Nanobody mutations against a Bacteroidales nicotinamide-nucleotide amidase

The target is this nicotinamide-nucleotide amidase sequence, possibly one domain of the protein: MDIEIKAISKEINLLLWKNDETLSTAESCTGGMISSAITTFPGSSHFFKGGVISYTNEIKINVLGVRQETINKYTEVSEQTAREMVEGVRRLMDTTYGVAVTGFAGPGGGTAENPVGTIWIAVGDQYDVIVRKLEDNDGREKNMARAAAVALTMLKELLISRQKED

The starting binder is this nanobody: QVQLQESGGGLVEAGGSLRLSCLGSGLVSSIKTFGWFRQAPGKEREFVASIIWSAGLTNYADSVKGRFTISRDNAKNTVYLQMSSLKPEDTAVYYCAGRLSKEWDVWGQGTQVTVSS

This is the structural model for those sequences.
Amino acid sequence: MDIEIKAISKEINLLLWKNDETLSTAESCTGGMISSAITTFPGSSHFFKGGVISYTNEIKINVLGVRQETINKYTEVSEQTAREMVEGVRRLMDTTYGVAVTGFAGPGGGTAENPVGTIWIAVGDQYDVIVRKLEDNDGREKNMARAAAVALTMLKELLISRQKED
Amino acid sequence: QVQLQESGGGLVEAGGSLRLSCLGSGLVSSIKTFGWFRQAPGKEREFVASIIWSAGLTNYADSVKGRFTISRDNAKNTVYLQMSSLKPEDTAVYYCAGRLSKEWDVWGQGTQVTVSS
């Protein structure tokens, strides 16, 4: 595991533990890499409730509650689907925070509108859902690793933004 | 204490552009997220855009996506709202706001933007 991912995961662990807050994940193209990074350190069960690897649209719909209408209109690789995935997993697992990733890691898949490497990341709580689109294509493994690292970084920054300084 | 002061409002023709500024003073480091809101006459205040200060992560209301850009200048403790392709529907008082943690706790006085047809 990358040393940078370990460092980010440690910071996330400390922030969630300190604030008695919880986390869930909804992964697609990352295949469980985000969950694996979160659980690297002992004691993650205090804040990490679990995750769904929604590798198919059926699971996005039936388990995470992503609307069929959203997938029909925007596809599963879209901001709208990522938002519904994060909202869905937070509701399913009853967690403070959620992280969602959906995209085409490659080498196959992709469309003219969403070529290989297109990955949407959403991180959110009850106040905000923050999204980011990745568009670089450096091959399947690098695309997956980049998505996991960016997702963890976004989660860390959201957690930091919720810290009081008083 | 922390205070926010908007500037840059005015009258602009439809299709035009305008840049709003929000200057923070006092204990500005306590603000984690800056936002822009707007309120048209007779309507409720509505979210426009936000930026997480430390990371530059942004969020936009659907009605302004692709037309408005929120940005920051760390050295000047200033947040900007670049508005383009303005429509009469964008006419409102625009407020800068600061989130100290979870709620929007700090508000500016507002600056009027009027878009004429």

Residues are numbered sequentially along each chain, without an antibody numbering scheme. The starting site includes the target's strand residues D128 and I130, helical residues R83, S161 and R162, and loop residues E21, Y127, K164 and E165, mixing hydrophobic surface with both kinds of charge. All structures and changes in binding are computed predictions, unconfirmed by measurement. Each round mutates the reference, the best design so far.

Problem: In round 1, what does K102V in CDR3 do?

Solution: It scores far below the reference. The binder's K102 forms a salt bridge with target E21 and rests against target Y127, whereas the variant has no reliable pose. Short, uncharged valine probably cannot replace lysine's reach or charge.

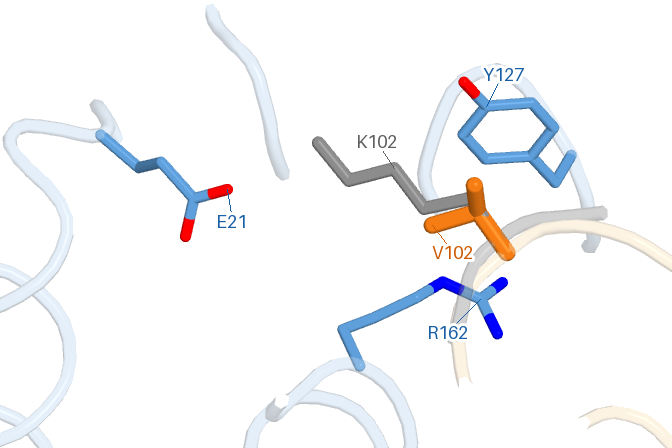
K102V near target E21, Y127 and R162, with the old side chain gray, the new one orange and target residues blue. Dashes in these pictures mark polar contacts in a single prediction; the discussion ignores those that don't recur across predictions.

Problem: Round 2 pairs I52L in CDR2 with S101G in CDR3. How does it fare?

Solution: It is a far poorer predicted binder. The binder's I52 lies against target L158 and S161, while its S101 hydrogen-bonds to the target's R162 backbone and contacts K164. Leucine branches differently and glycine lacks the hydroxyl, but the variant docks too uncertainly to show which matters.

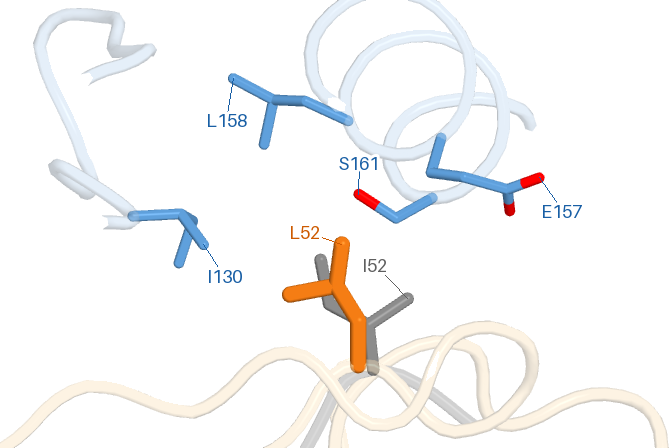
I52L near target I130, E157, L158 and S161.

Problem: What follows from T33S in CDR1 and L57F in CDR2 in round 3?

Solution: The pair is inferior by the score. Binder T33 only grazes target S161, and binder L57 sits on target I130 and M154. Serine drops a methyl group and phenylalanine adds bulk; with no dependable pose, their effects remain unresolved.

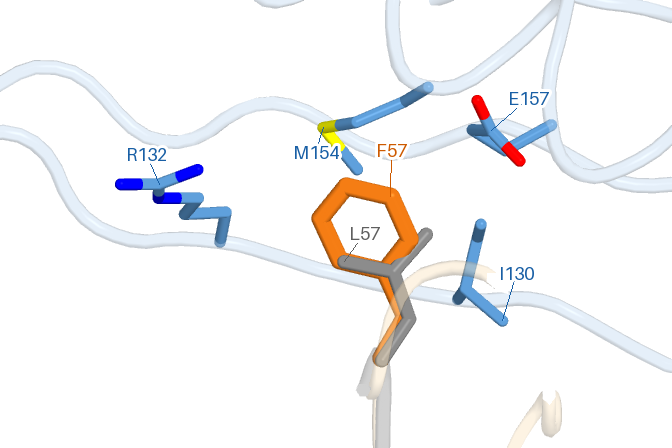
L57F near target I130, R132, M154 and E157.

Problem: How does round 4 go, with K32S/L57M/N59Q across CDR1 and CDR2?

Solution: It scores far below the reference and cannot be placed reliably. Serine cannot keep binder K32's salt bridge to target E165. Methionine alters the hydrophobic contact at 57, and glutamine lengthens a side chain that hydrogen-bonds to target R83. Any of these could contribute.

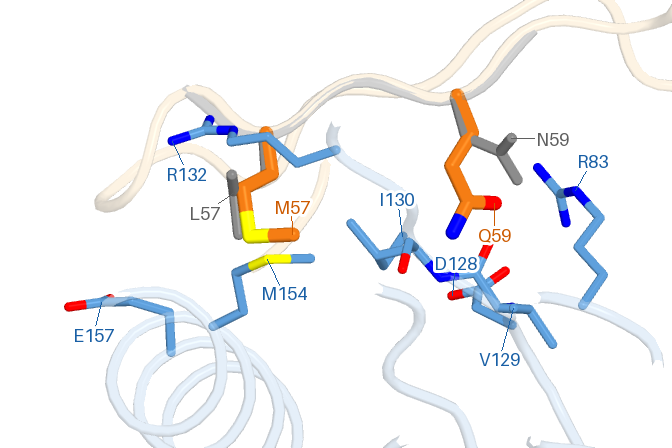
L57M/N59Q overlaid on the reference pose, near target R83, I130, M154 and E157.

Problem: What does round 5 bring, with L57Y in CDR2 and D105E in CDR3?

Solution: This is a better predicted binder, and both mutations carry forward. Binder Y57 keeps leucine's contacts with target I130 and M154 and adds E157, while neither acid at binder position 105 contacts the target consistently. Tyrosine may suit this partly hydrophobic, partly charged patch, though this round cannot separate the mutations.

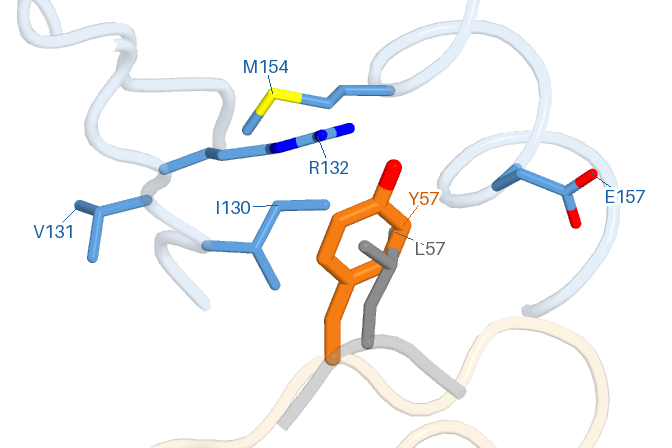
L57Y near target I130, V131, M154 and E157.

Problem: Round 6 restores leucine with Y57L, keeping binder E105. What happens?

Solution: It scores below the reference, so tyrosine itself contributes. Leucine here touches the same target residues, I130, M154 and E157, so reaching E157 is not the explanation. Binder framework residue D62 also comes near target E79, a possible source of repulsion.

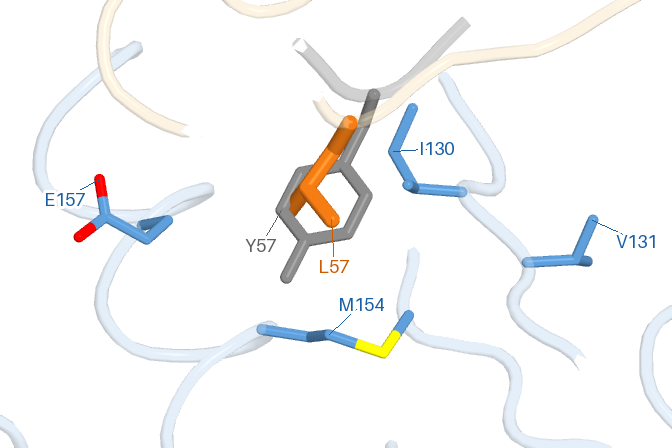
Y57L near target I130, V131, M154 and E157.

Problem: In round 7, how does Y57F compare?

Solution: It is inferior by the score. Phenylalanine retains the contacts with target I130, M154 and E157. That points to a role for tyrosine's hydroxyl, although the contacts do not reveal one.

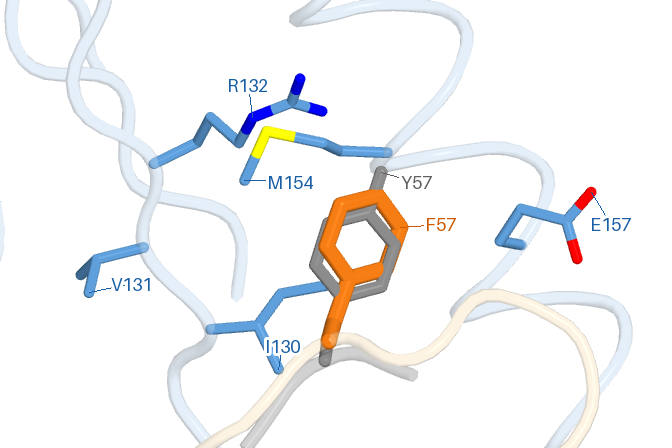
Y57F near target I130, V131, M154 and E157.

Problem: Round 8 combines T33S in CDR1 with S101G/W104F in CDR3. What results?

Solution: It scores far above the reference and replaces it, with a shifted pose. Binder S33 hydrogen-bonds to target D128, where threonine merely brushed S161 and R162. Binder G101 gives up serine's hydrogen bond and only skims target R162 and K164. Binder F104 meets target Y127, whereas tryptophan had no lasting contact.

The binder's framework residues F37 and F47 also gather around Y127, and its S50 hydrogen-bonds to that residue's backbone. Meanwhile binder A55 leaves target E157, and Y57 leaves M154 and E157. The smaller side chains may permit this aromatic cluster, but none earns individual credit. T33S and S101G both appeared in lower-scoring combinations, so context seems important.

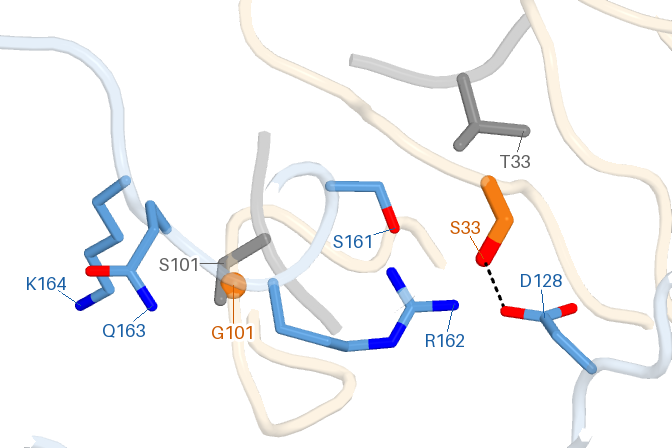
S101G/T33S near target D128, S161, R162 and K164.

Problem: What is the effect of N59D in CDR2 and G101I in CDR3 in round 9?

Solution: The variant is a far poorer predicted binder, with no trustworthy pose. Binder N59 hydrogen-bonds to the target's Y127 backbone and contacts Y127 and V129. Aspartate removes a hydrogen-bond donor and brings negative charge near target D128, while isoleucine may crowd target R162 and K164.

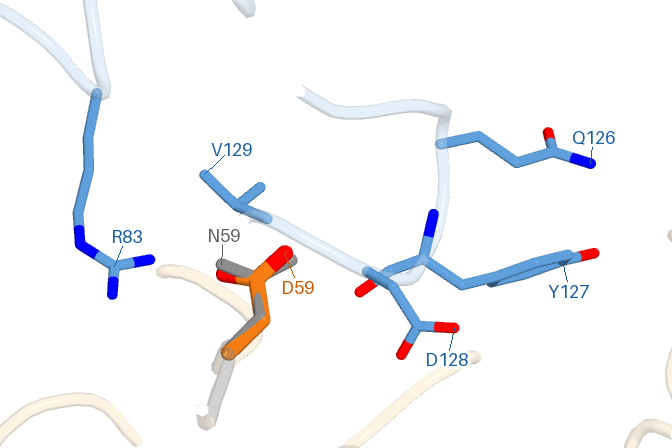
N59D overlaid on the reference pose, near target R83, Y127, D128 and V129.

Problem: Round 10 tries S33N in CDR1. How does it compare?

Solution: It is far inferior by the score, and its placement is uncertain. Asparagine can donate hydrogen bonds, but is probably too large to reproduce binder S33's bond with target D128.

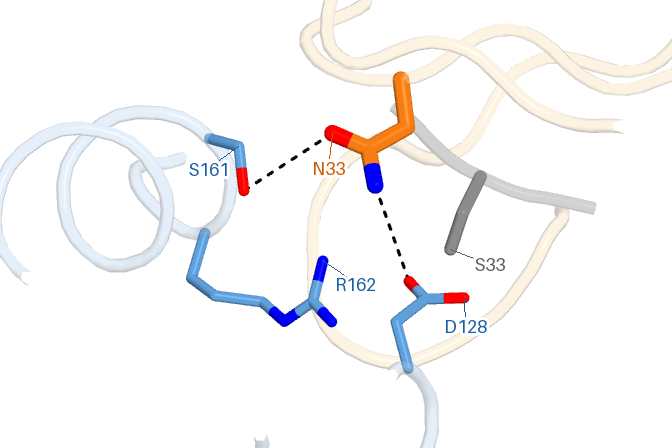
S33N near target D128, S161 and R162.

Problem: What comes of Y57H/R99K/E105D, spanning CDR2 and CDR3, in round 11?

Solution: It scores far below the reference, without a credible pose. In the reference, binder Y57 covers target I130 and V131, R99 forms salt bridges with target D125 and D128, and E105 pairs with target K164. Histidine offers less hydrophobic surface, lysine lacks arginine's forked tip, and aspartate is shorter. Preserving the charges at 99 and 105 does not suffice in this combination.

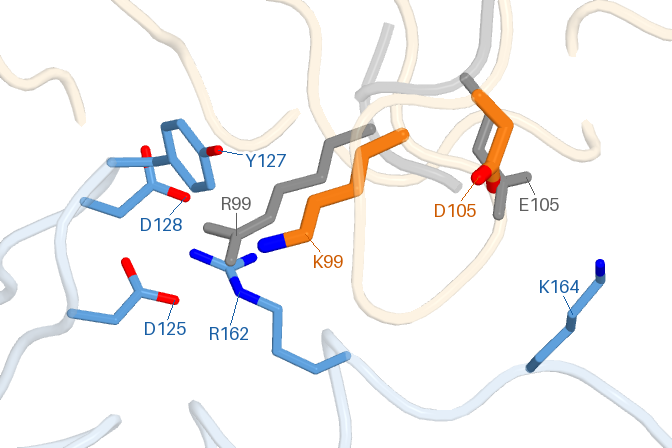
R99K/E105D near target D125, D128, R162 and K164.

Problem: In round 12, what does G101A in CDR3 do?

Solution: It yields a far poorer predicted binder. Alanine presses against target K164, which glycine only skimmed, and the pose shifts. Earlier contacts with target S161, E157 and M154 return, but binder S33 loses its bond to D128, and F37 and F47 leave Y127. Even one methyl group appears incompatible with the reference arrangement.

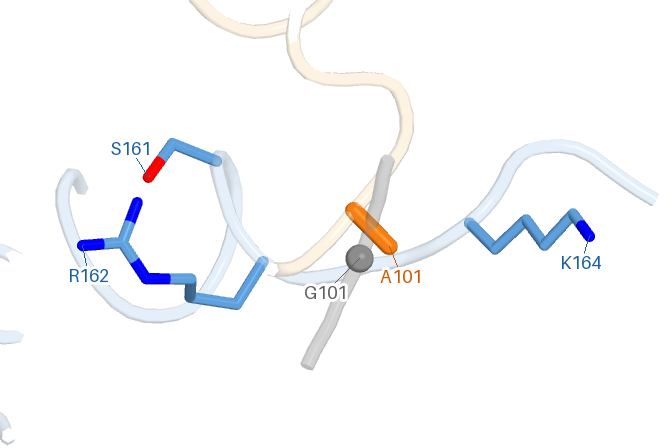
G101A near target S161, R162 and K164.

Problem: Round 13 changes CDR3 with R99T/G101S/F104I. How does it fare?

Solution: It is far inferior by the score, and no convincing pose emerges. Threonine cannot supply binder R99's salt bridges to target D125 and D128, serine adds bulk at 101, and isoleucine removes a ring from beside target Y127. Each is a plausible cause.

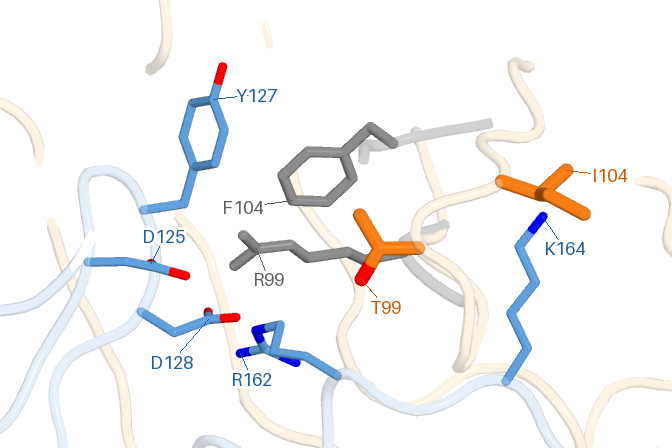
R99T/F104I overlaid on the reference pose, near target D125, Y127 and D128.

Problem: What about G101P in round 14?

Solution: It scores far below the reference and docks unreliably. Proline adds bulk beside target R162 and K164 and restricts the backbone. As with alanine, the loop may need glycine's small size or conformational freedom.

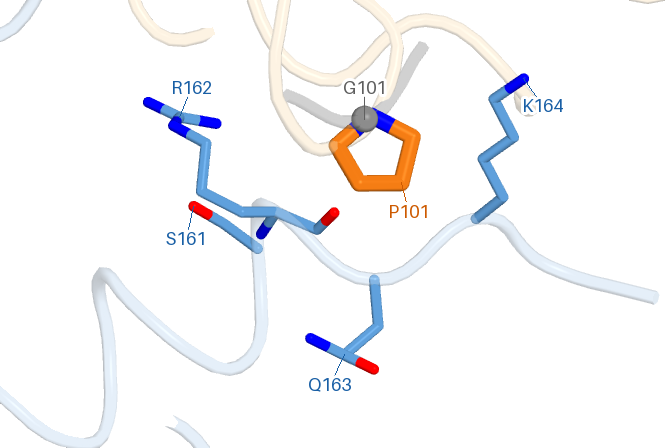
G101P overlaid on the reference pose, near target S161, R162, Q163 and K164.

Problem: How does S33M in CDR1 with T58S in CDR2 perform in round 15?

Solution: This is a far poorer predicted binder, lacking a dependable pose. Bulky methionine cannot replace binder S33's hydrogen bond to target D128. Binder T58 bonds to target R83 through its backbone, which serine retains, so S33M is the likelier cause, though it is not isolated.

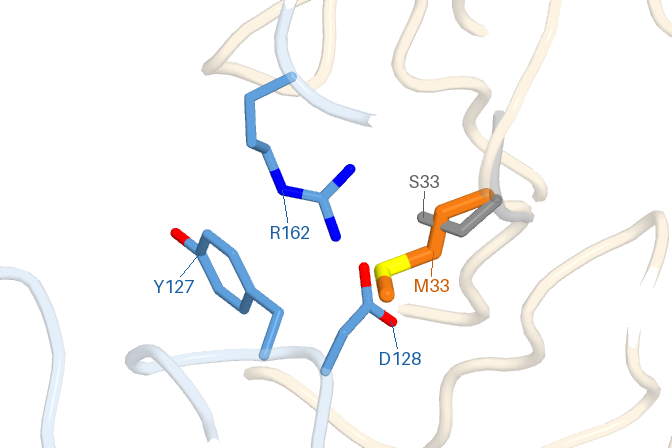
S33M overlaid on the reference pose, near target Y127, D128 and R162.

Problem: Round 16 joins S50R in CDR2 to F104Y in CDR3. What happens?

Solution: The pair is far inferior by the score, with its pose unresolved. Binder S50 hydrogen-bonds to target D128 and the Y127 backbone, and arginine may not fit there despite its complementary charge. Tyrosine's hydroxyl might also disturb the contact that binder F104 makes with Y127.

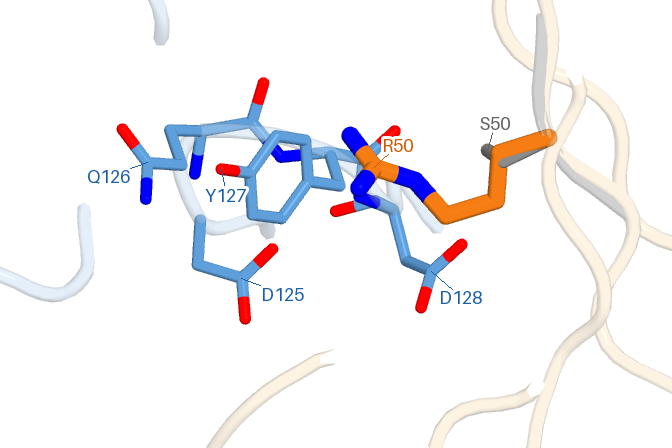
S50R overlaid on the reference pose, near target D125, Q126, Y127 and D128.

Problem: In round 17, what does L100P in CDR3 do?

Solution: It scores above the reference and is kept. Leucine only brushes target Q163 and K164, and proline touches those and S161 just as lightly. The contacts do not explain the gain; proline may steady the loop in a suitable shape.

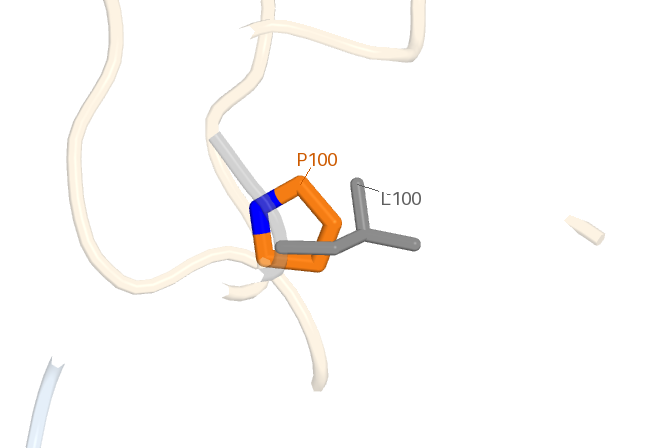
L100P, with no target residue close enough to be drawn.

The best design overall carries T33S/L57Y/L100P/S101G/W104F/D105E and is a far better predicted binder than the start, with a confidently modelled interface: QVQLQESGGGLVEAGGSLRLSCLGSGLVSSIKSFGWFRQAPGKEREFVASIIWSAGYTNYADSVKGRFTISRDNAKNTVYLQMSSLKPEDTAVYYCAGRPGKEFEVWGQGTQVTVSS

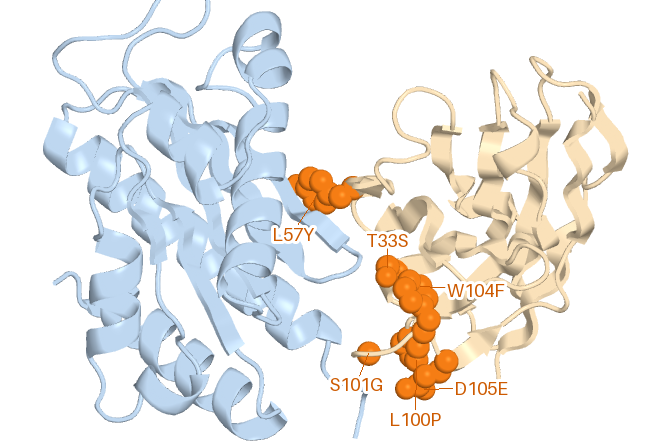
The final complex, with the target pale blue, the binder pale orange and side chains that differ from the start as orange spheres.

The predictions favor an interface centered on target Y127 and D128. The binder's F37, F47 and F104 surround Y127 with aromatic rings, while S50 and N59 hydrogen-bond to its backbone. Small hydroxyl side chains at binder positions 33 and 50 engage D128, and R99 bridges both D125 and D128. Binder I52 and Y57 cover target I130, with tyrosine preferred over leucine or phenylalanine at 57 in the earlier pose. Long charged side chains complete the site, binder K102 pairing with target E21 and binder E105 with target K164.

In CDR3, the predictions favor proline at 100 and glycine at 101, whose backbone hydrogen-bonds to target R162. They argue most directly against adding a side chain at 101, enlarging S33 or trading K102 for a short hydrophobic residue. Enlarging S50, acidifying N59 and replacing R99 or F104 also look unfavorable, though these were tried only in combinations.